# Editing a minibinder against a nucleoside diphosphate kinase regulator

An isoleucine, set in a loop between an aspartate and a serine, offers a greasy side chain amid polar neighbours. It belongs to our target, a nucleoside diphosphate kinase regulator from Alphaproteobacteria, or possibly one domain of that protein.

Target sequence: MSEKGRVRKMKEYSKKPRKPSIVIGKTDQERLNNLALVAAERFPEISDGLLLELERARVVADVSVPRNVVRMGSTVEYETDTGDARRVTLVFPRDADISEGKISILTPIGTALLGLAAGQAMNWAARDGRQHKLTVLTVS

Starting binder, 77 residues: QPVRDVKEIYEEMARRFPRPVAAMRRYLRAKLGLDPNVTREEFREAREEFMREFRKAAKEMTPEQRELVYDQLPHHF

Structure prediction before any mutation:
């Protein structure tokens, strides 16, 4: 994926993730790795994807995670390819509550957001096979 | 375009589609393990009720509301 935010389509046959390797804090890496292992029976596809992300991630001290990078607990404003902009807070499943804007990491959008930086875009396949794009606007 | 908090979308959806939204909340809590005393039968009933209610309401939901629902489901119904 281009660091300049340019969206590039891969061949439909590609299985490689479009998301670049992320930077993650040590605490989040440990907690998310344990979560993915525990959740594997209920959420096999999301858990596998999360484990692959964690495996290729650059793990740093918690204080070294840049402030503009999405981490657990971040409030994220992002834009979709229709131009709609949304705000969510990324949480562990126990804290999920959509009525408070808190979405679980164990959701497609939650997994997609983790580790993205402000200004960064990502493509992902929807359930119907269509490509969707999201762009992170702000992280706080 | 102004940024919309997903809780605002949820509140609008809950007002217009109270039964589908209540069914969704019940199902998602059970699937996420937030209701540990839910039996297997109760979980199946919650899933079936949600699928039934969502199917009835989906055409009347805005695209934004449908996307909110899909974004919350781990991989599919």
């Amino acid at each position: 994926m281009s660091e300049k935010g340019r969206v590039r389509k891969m061949k439909e046959y590609s299985k490689k993730p479009r998301k670049p390797s992320i930077v993650i804090g040590k605490t989040d890496q440990e907690r998310l790795n344990n979560l993915a292992l525990v959740a594997a029976e209920r959420f096999p596809e999301i858990s596998d994807g999360l484990l692959l992300e964690l495996e290729r991630a650059r793990v740093v001290a918690d204080v070294s995670v840049p402030r503009n990078v999405v981490r657990m607990g971040s409030t994220v404003e992002y834009e979709t390819d229709t131009g709609d902009a949304r705000r969510v807070t990324l949480v562990f499943p126990r804290d999920a509550d959509i009525s408070e804007g808190k979405i679980s990491i164990l959701t497609p959008i939650g997994t997609a957001l983790l580790g993205l930086a402000a200004g960064q875009a990502m493509n992902w396949a929807a359930r119907d096979g269509r490509q969707h794009k999201l762009t992170v606007l702000t992280v706080s | 375009q102004p940024v919309r908090d997903v809780k605002e979308i949820y509140e609008e959806m809950a007002r217009r589609f109270p039964r589908p939204v209540a069914a969704m909340r019940r199902y998602l809590r059970a699937k996420l393990g937030l209701d540990p005393n839910v039996t297997r039968e109760e979980f199946r009933e919650a899933r079936e009720e949600f699928m039934r209610e969502f199917r009835k309401a989906a055409k009347e939901m805005t695209p934004e509301q449908r996307e909110l629902v899909y974004d919350q489901l781990p991989h599919h119904f």

All structures and binding effects here are computed, and none is measured. Every edit is made in the binder, and each variant is compared with the parent, the best design so far.

## R4L + I9V

Binder R4 makes backbone hydrogen bonds with target A85 and R87, and I9 rests against target R86. What is the predicted verdict on R4L + I9V? Strongly detrimental.

No reliable bound structure emerges, so the contacts cannot explain the loss. Leucine removes a charge and valine shortens a packing side chain, and either could be responsible. The starting design remains the parent.

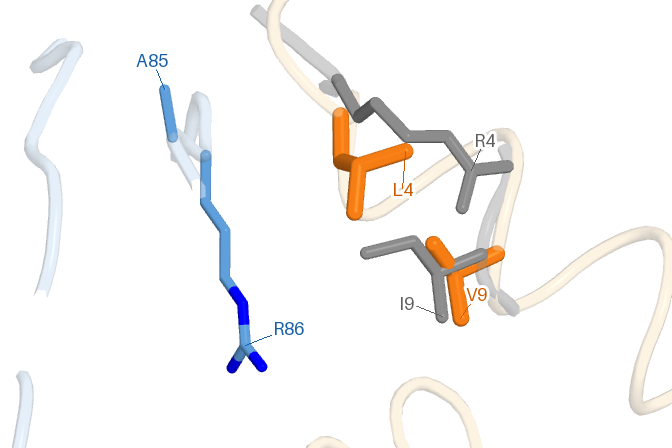
R4L + I9V near target A85 and R86, with old side chains gray, new ones orange and target residues blue. Throughout, dashed lines are the polar contacts of just the one model drawn; a bond that most other predictions lack is treated as absent in the text.

## L32M + G33N

Binder L32 packs against target F43 and P93, while G33 only grazes target R42. Is predicted binding preserved, improved or reduced after L32M + G33N? Greatly improved.

M32 keeps both contacts and also reaches target S104 and L106. N33 hydrogen-bonds to target R42 through its backbone, and binder L34 shifts from target R94 to V38, A39 and F43. Flexible methionine may fill this largely hydrophobic patch better, though the credit cannot be divided between the edits. This variant becomes the parent.

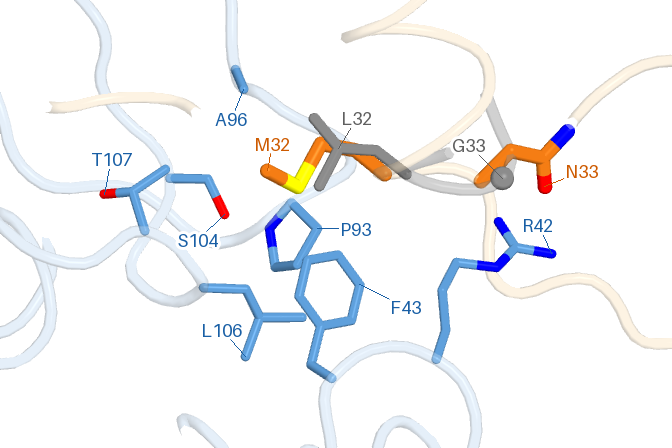
L32M + G33N with target R42, F43, P93, S104 and L106.

## Y10F + R40K

Binder Y10 lies against target I98 and S99, and R40 has no lasting contact. Is Y10F + R40K predicted to gain affinity? No, affinity is about unchanged.

F10 covers the same residues and K40 stays clear of the target, which suggests that the tyrosine hydroxyl is dispensable. The parent stays.

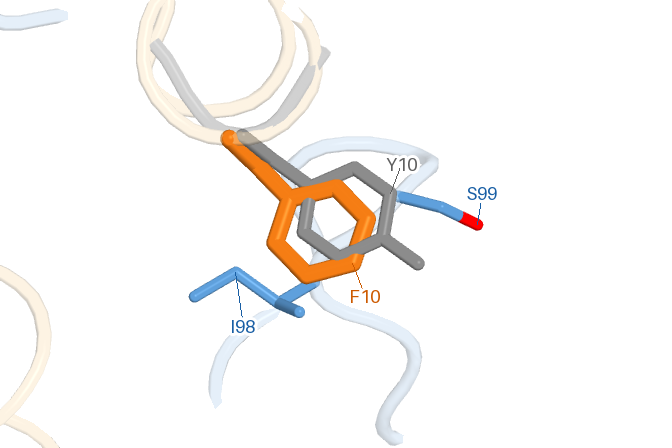
Y10F beside target I98 and S99.

## I9A + L34K

Binder I9 touches target R86, and L34 sits on target V38, A39 and F43. Does I9A + L34K strengthen, weaken or preserve binding, at a best estimate? It weakens it sharply, by this estimate.

The variant has no dependable binding pose. Alanine gives up most of a packing side chain and lysine brings charge to a nonpolar patch, so both are plausible causes. Neither is kept.

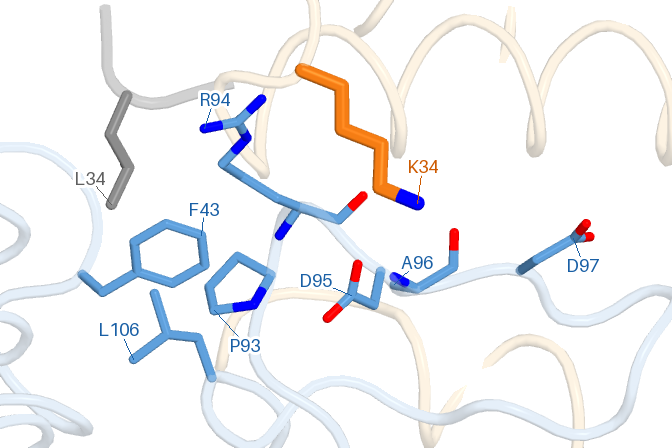
L34K near target F43, P93 and L106, with the variant laid onto the earlier design's pose.

## V3M + E64Q

Binder V3 nestles against target E77, A85, R86 and R87, while E64 just brushes target R86. What is the computed verdict on V3M + E64Q? Detrimental.

M3 keeps the same partners, Q64 hydrogen-bonds to target D84, and binder D71 gains a salt bridge with target R86. These contacts do not account for the decline. The parent is retained.

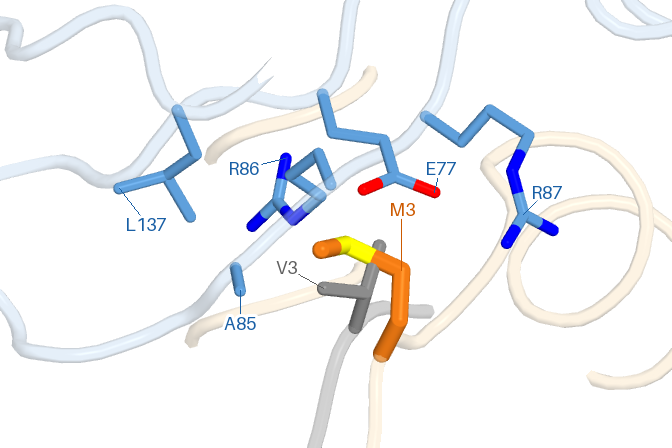
V3M among target E77, A85, R86 and R87.

## F43L + L68F

The binder's F43 leans on target R42, and its L68 on target I98. Does F43L + L68F leave modelled binding preserved, improved or reduced? Improved.

Both new residues keep those partners. Binder R25 and L28 now also close around target I98, and R25 hydrogen-bonds to target S99, although binder Y70 leaves target R127. A snugger enclosure of the isoleucine is a likely reason, but neither edit is tested alone. Both pass into the new parent.

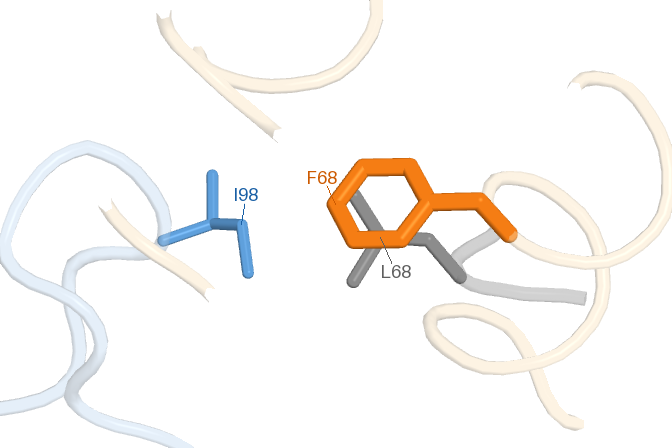
L68F next to target I98.

## L34V + L43G

Binder L34 packs against target V38 and A39, and L43 against target R42. Is L34V + L43G expected to raise affinity? No, it is predicted to lower it.

V34 reaches only target V38, and G43 loses steady contact. Binder M32 also lets go of target P93, and binder L28 of target I98. Smaller side chains probably loosen the packing, and glycine may destabilize the binder's third helix. Both edits are dropped.

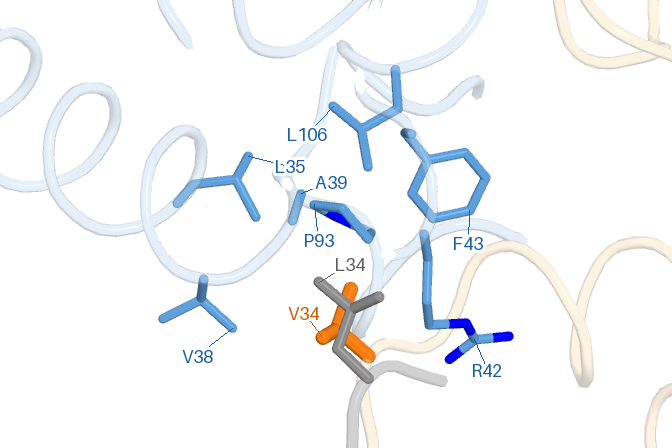
L34V near target V38, A39 and F43.

## R40M

In the current parent, binder R40 forms a salt bridge with target E41. Would you estimate that R40M strengthens, weakens or preserves binding? It weakens it, by this estimate.

M40 packs against target R42 instead, and binder R25 slips off target I98. Packing seems a poor substitute for the charge pair, a reading consistent with the earlier tolerance of lysine here. The parent keeps R40.

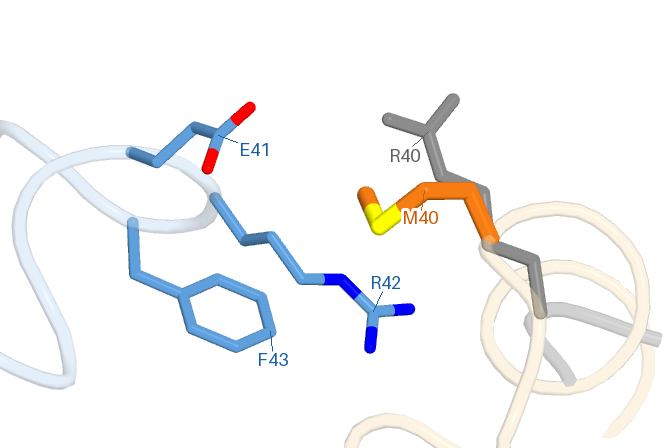
R40M with target E41, R42 and F43.

## P2I + H75F

Binder P2 skims target A85, while H75 packs against target R127 and hydrogen-bonds to it. What verdict do the predictions give P2I + H75F? Neutral.

I2 remains peripheral. F75 moves to target I46 and P108, and binder H76 gains a hydrogen bond to target E45. The tail appears to trade one set of contacts for another of similar value. The parent is unchanged.

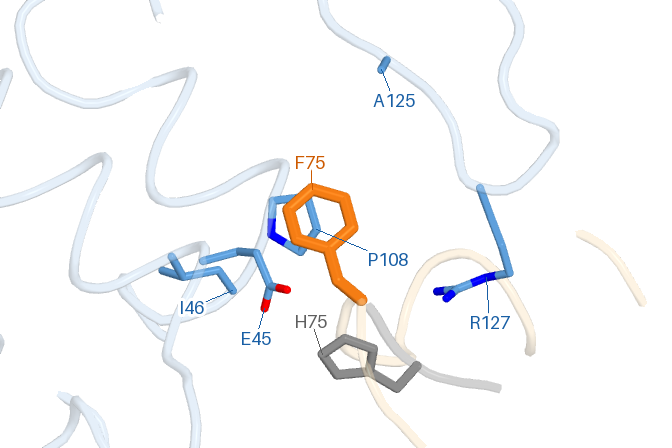
H75F near target I46, P108 and R127.

## E67R

Binder E67, in the fourth helix, has no persistent partner on the target. With E67R, is predicted binding preserved, improved or reduced? Improved.

R67 forms a salt bridge with target D84 and hydrogen-bonds to target T82, including its backbone. Binder Q1 also settles onto target G83. The gain belongs to this single edit, probably because a long, positive hydrogen-bond donor suits an acidic spot that glutamate would repel. This variant is the new parent.

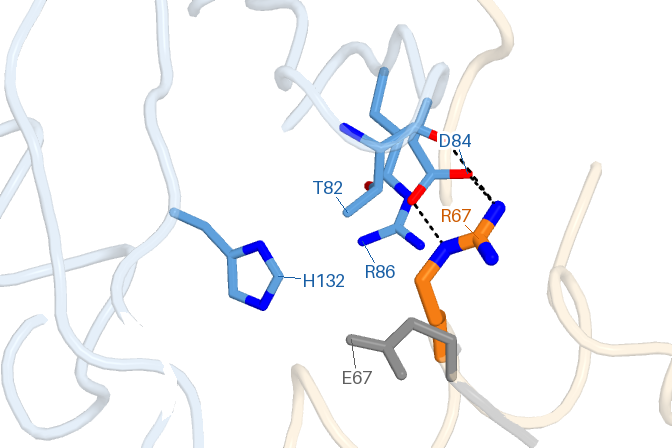
E67R with target T82, D84 and R86.

## V6Q + P74I

Binder V6 packs against target R86, V88, I98 and G101 and pairs its backbone with target R87. Binder P74 touches target F43. Does V6Q + P74I gain affinity in the model? No, modelled affinity falls.

Q6 keeps the backbone pairing and hydrogen-bonds to target R86, but loses target I98 and G101. I74 leaves target F43, and binder K31 ends up near the like charge of target R127. Lost packing at either position could explain the result. The parent stands.

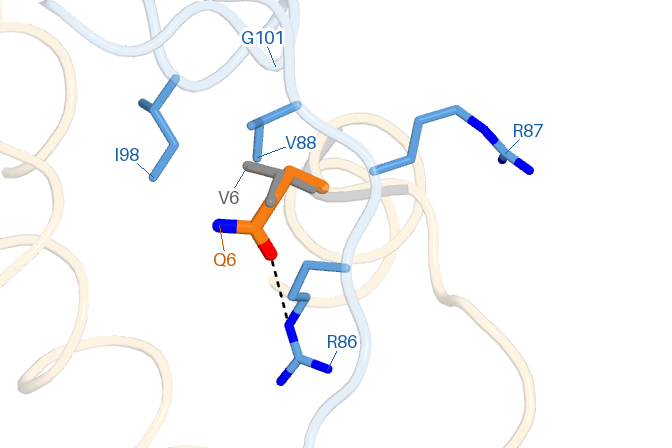
V6Q among target R86, V88, I98 and G101.

## Y10L + L73W

Binder Y10 covers target I98 and S99, while L73 makes glancing contact with target P108 and R127. What is the best estimate for Y10L + L73W: stronger, weaker or preserved binding? Weaker, by this estimate.

L10 keeps its partners, and W73 finds no steady one. Binder V6 and R25 come away from target I98, and binder R29 loses its salt bridge with target D97. Leucine may support this region less well than a ring, though the bulky tryptophan could also be at fault. Neither edit is carried forward.

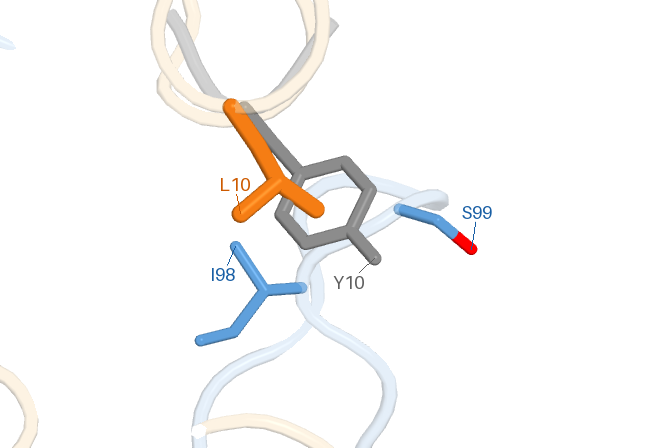
Y10L beside target I98 and S99.

## D5E + R25K

Binder D5 pairs with the charge of target R87. Binder R25 bridges to target D97, packs against I98 and hydrogen-bonds to S99. And the predicted verdict on D5E + R25K? Neutral.

Both salt bridges survive, as does the bond to target S99, though K25 no longer packs against target I98. Charge seems to matter more here than exact shape. The parent stays.

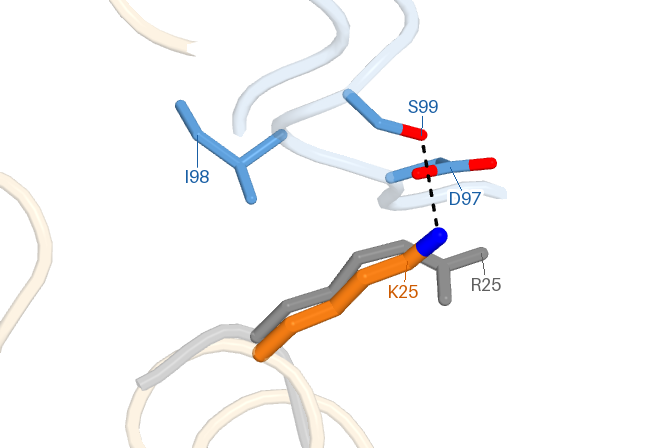
R25K with target D97, I98 and S99.

## L34M

Binder L34 rests on the helical residues V38 and A39 of the target. Is computed binding preserved, improved or reduced by L34M? Preserved.

M34 packs against target F43 instead. A similarly sized hydrophobic residue apparently finds an equivalent place on the patch. The parent keeps its leucine.

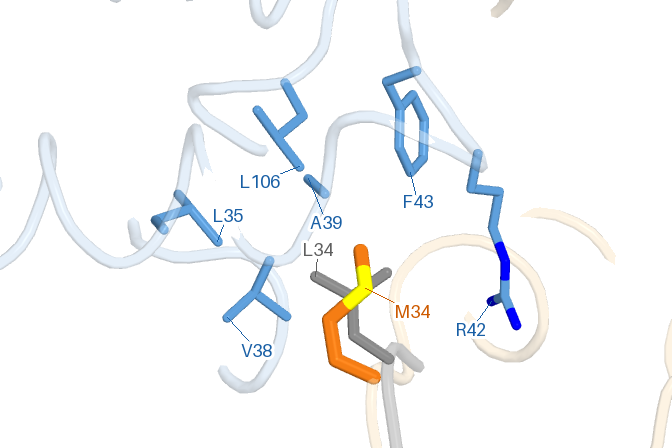
L34M near target V38, A39 and F43.

## R4K + V6T

Binder R4 bonds backbone to backbone with target A85 and R87. Binder V6 does so with target R87 while packing against R86, V88, I98 and G101. Is R4K + V6T a predicted gain in affinity? No, there is little change.

All these backbone bonds persist. T6 still touches target I98 and G101 and adds a hydrogen bond to the backbone of target R87. Threonine shares valine's branched shape, which may be why it fares better than the glutamine variant. The parent is retained.

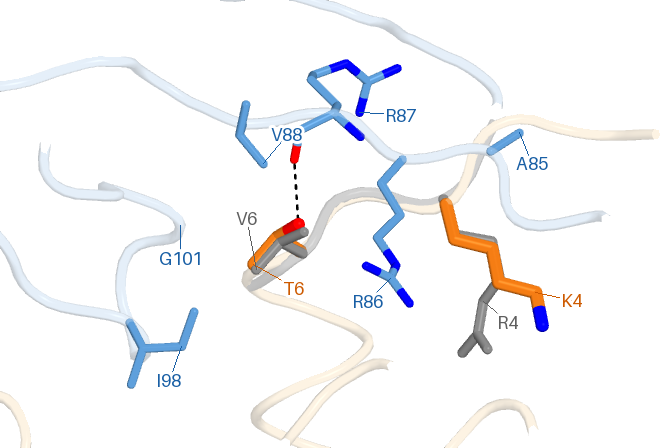
R4K + V6T with target A85, R86, R87, V88, I98 and G101.

## R29I + A30Q

Binder R29 makes a salt bridge with target D97, and the backbone of A30 hydrogen-bonds to target R42. By the best estimate, does R29I + A30Q strengthen, weaken or preserve binding? It preserves it, by this estimate.

I29 only grazes target A96 and D97, while Q30 keeps the backbone bond. The lost bridge may be expendable because binder R25 also pairs with target D97. The parent is unchanged.

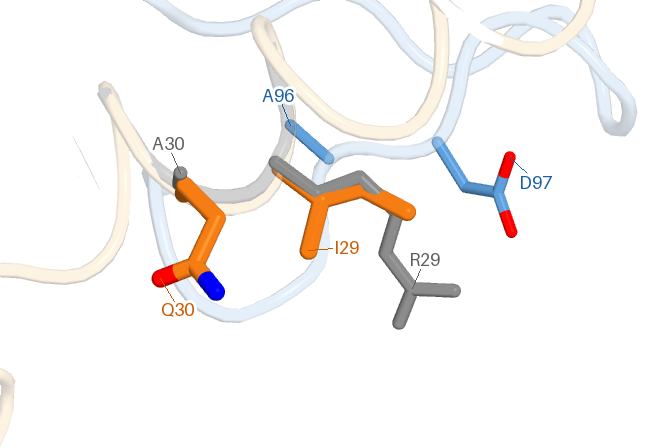
R29I + A30Q near target A96 and D97.

## L34M + R67Y

Binder L34 contacts target V38 and A39, and R67 engages target T82 and D84. What is the modelled verdict on L34M + R67Y? Detrimental.

M34 lies against target A39 and P93, while Y67 abandons T82 and D84 and merely brushes target D128 and R130. Since L34M alone is neutral, the loss of arginine's salt bridge and hydrogen bonds is the likely cause. The parent keeps both of its residues.

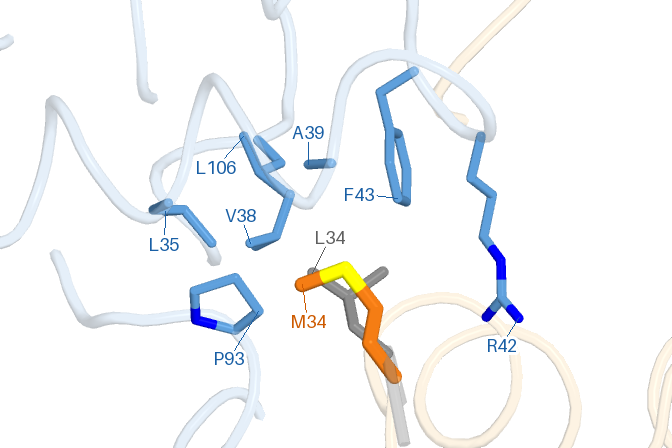
L34M near target V38, A39, F43 and P93.

## I9D

Binder I9, in the first helix, packs against target R86. Following I9D, is predicted binding preserved, improved or reduced? Reduced.

D9 does form a salt bridge with target R86, but binder R4 now sits close to that same positive charge, and binder R25 leaves target I98. Every variant that replaces I9 fares worse, which suggests that its hydrophobic bulk is worth more than a charge pair. The parent stands.

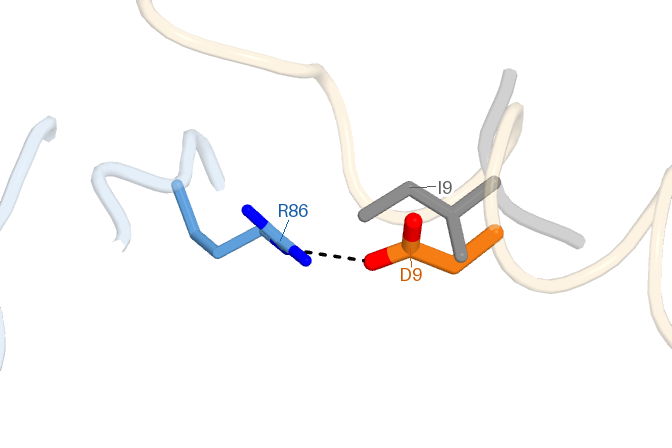
I9D beside target R86.

## Y10Q

Binder Y10 lays its ring against target I98 and S99. Is Y10Q computed to gain affinity? No, predicted affinity drops steeply.

No trustworthy pose is found, so the reason must be inferred. With phenylalanine tolerated and the leucine variant worse, this position probably needs an aromatic ring, which polar glutamine cannot replace. The edit is not kept.

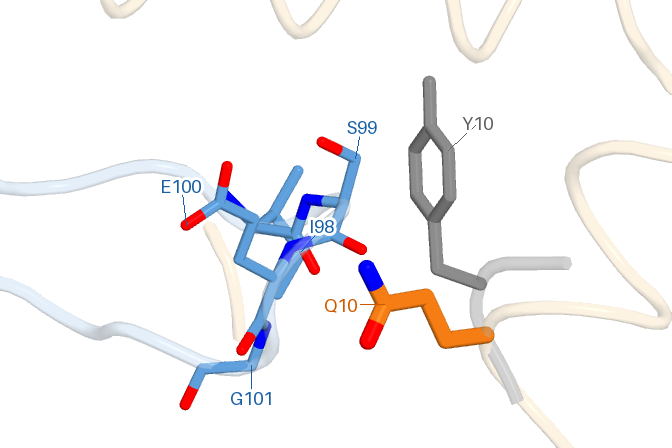
Y10Q near target I98, S99, E100 and G101, with the variant laid onto the earlier design's pose.

## What this target wants from a binder

The best design carries L32M + G33N + F43L + E67R + L68F. Its predicted binding is far better than that of the starting design, and its interface is modelled with confidence.

Final sequence: QPVRDVKEIYEEMARRFPRPVAAMRRYLRAKMNLDPNVTREELREAREEFMREFRKAAKEMTPEQRRFVYDQLPHHF

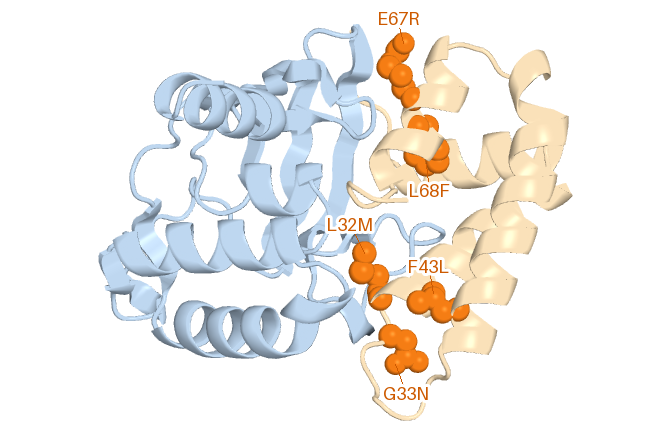
The final complex, with the target pale blue, the binder pale orange and side chains that differ from the start as orange spheres.

The predictions favor enclosing target I98, with an aromatic ring at binder position 10, a small branched residue at 6 and, in the best design, phenylalanine at 68. They also favor backbone pairing of binder positions 4 and 6 with the target strand at A85 and R87, supported by isoleucine at 9.

On the hydrophobic patch around target V38, F43, P93 and L106, they favor methionine at binder position 32 and leucine or methionine at 34, with the backbone of N33 bonding to target R42. Around the edges they favor complementary charges: arginine at binder 67 for target T82 and D84, a positive residue at 25 for target D97, arginine at 40 for target E41, and an acid at 5 for target R87. Binder positions 2, 29, 30 and 75 appear more forgiving.

The predictions argue against making binder positions 9 and 10 polar, removing the positive charge at 40 or 67 and, less certainly because those edits come in pairs, shrinking the side chains at 9, 34 or 43. A new salt bridge or hydrogen bond does not by itself mean better predicted binding, especially when it costs hydrophobic packing.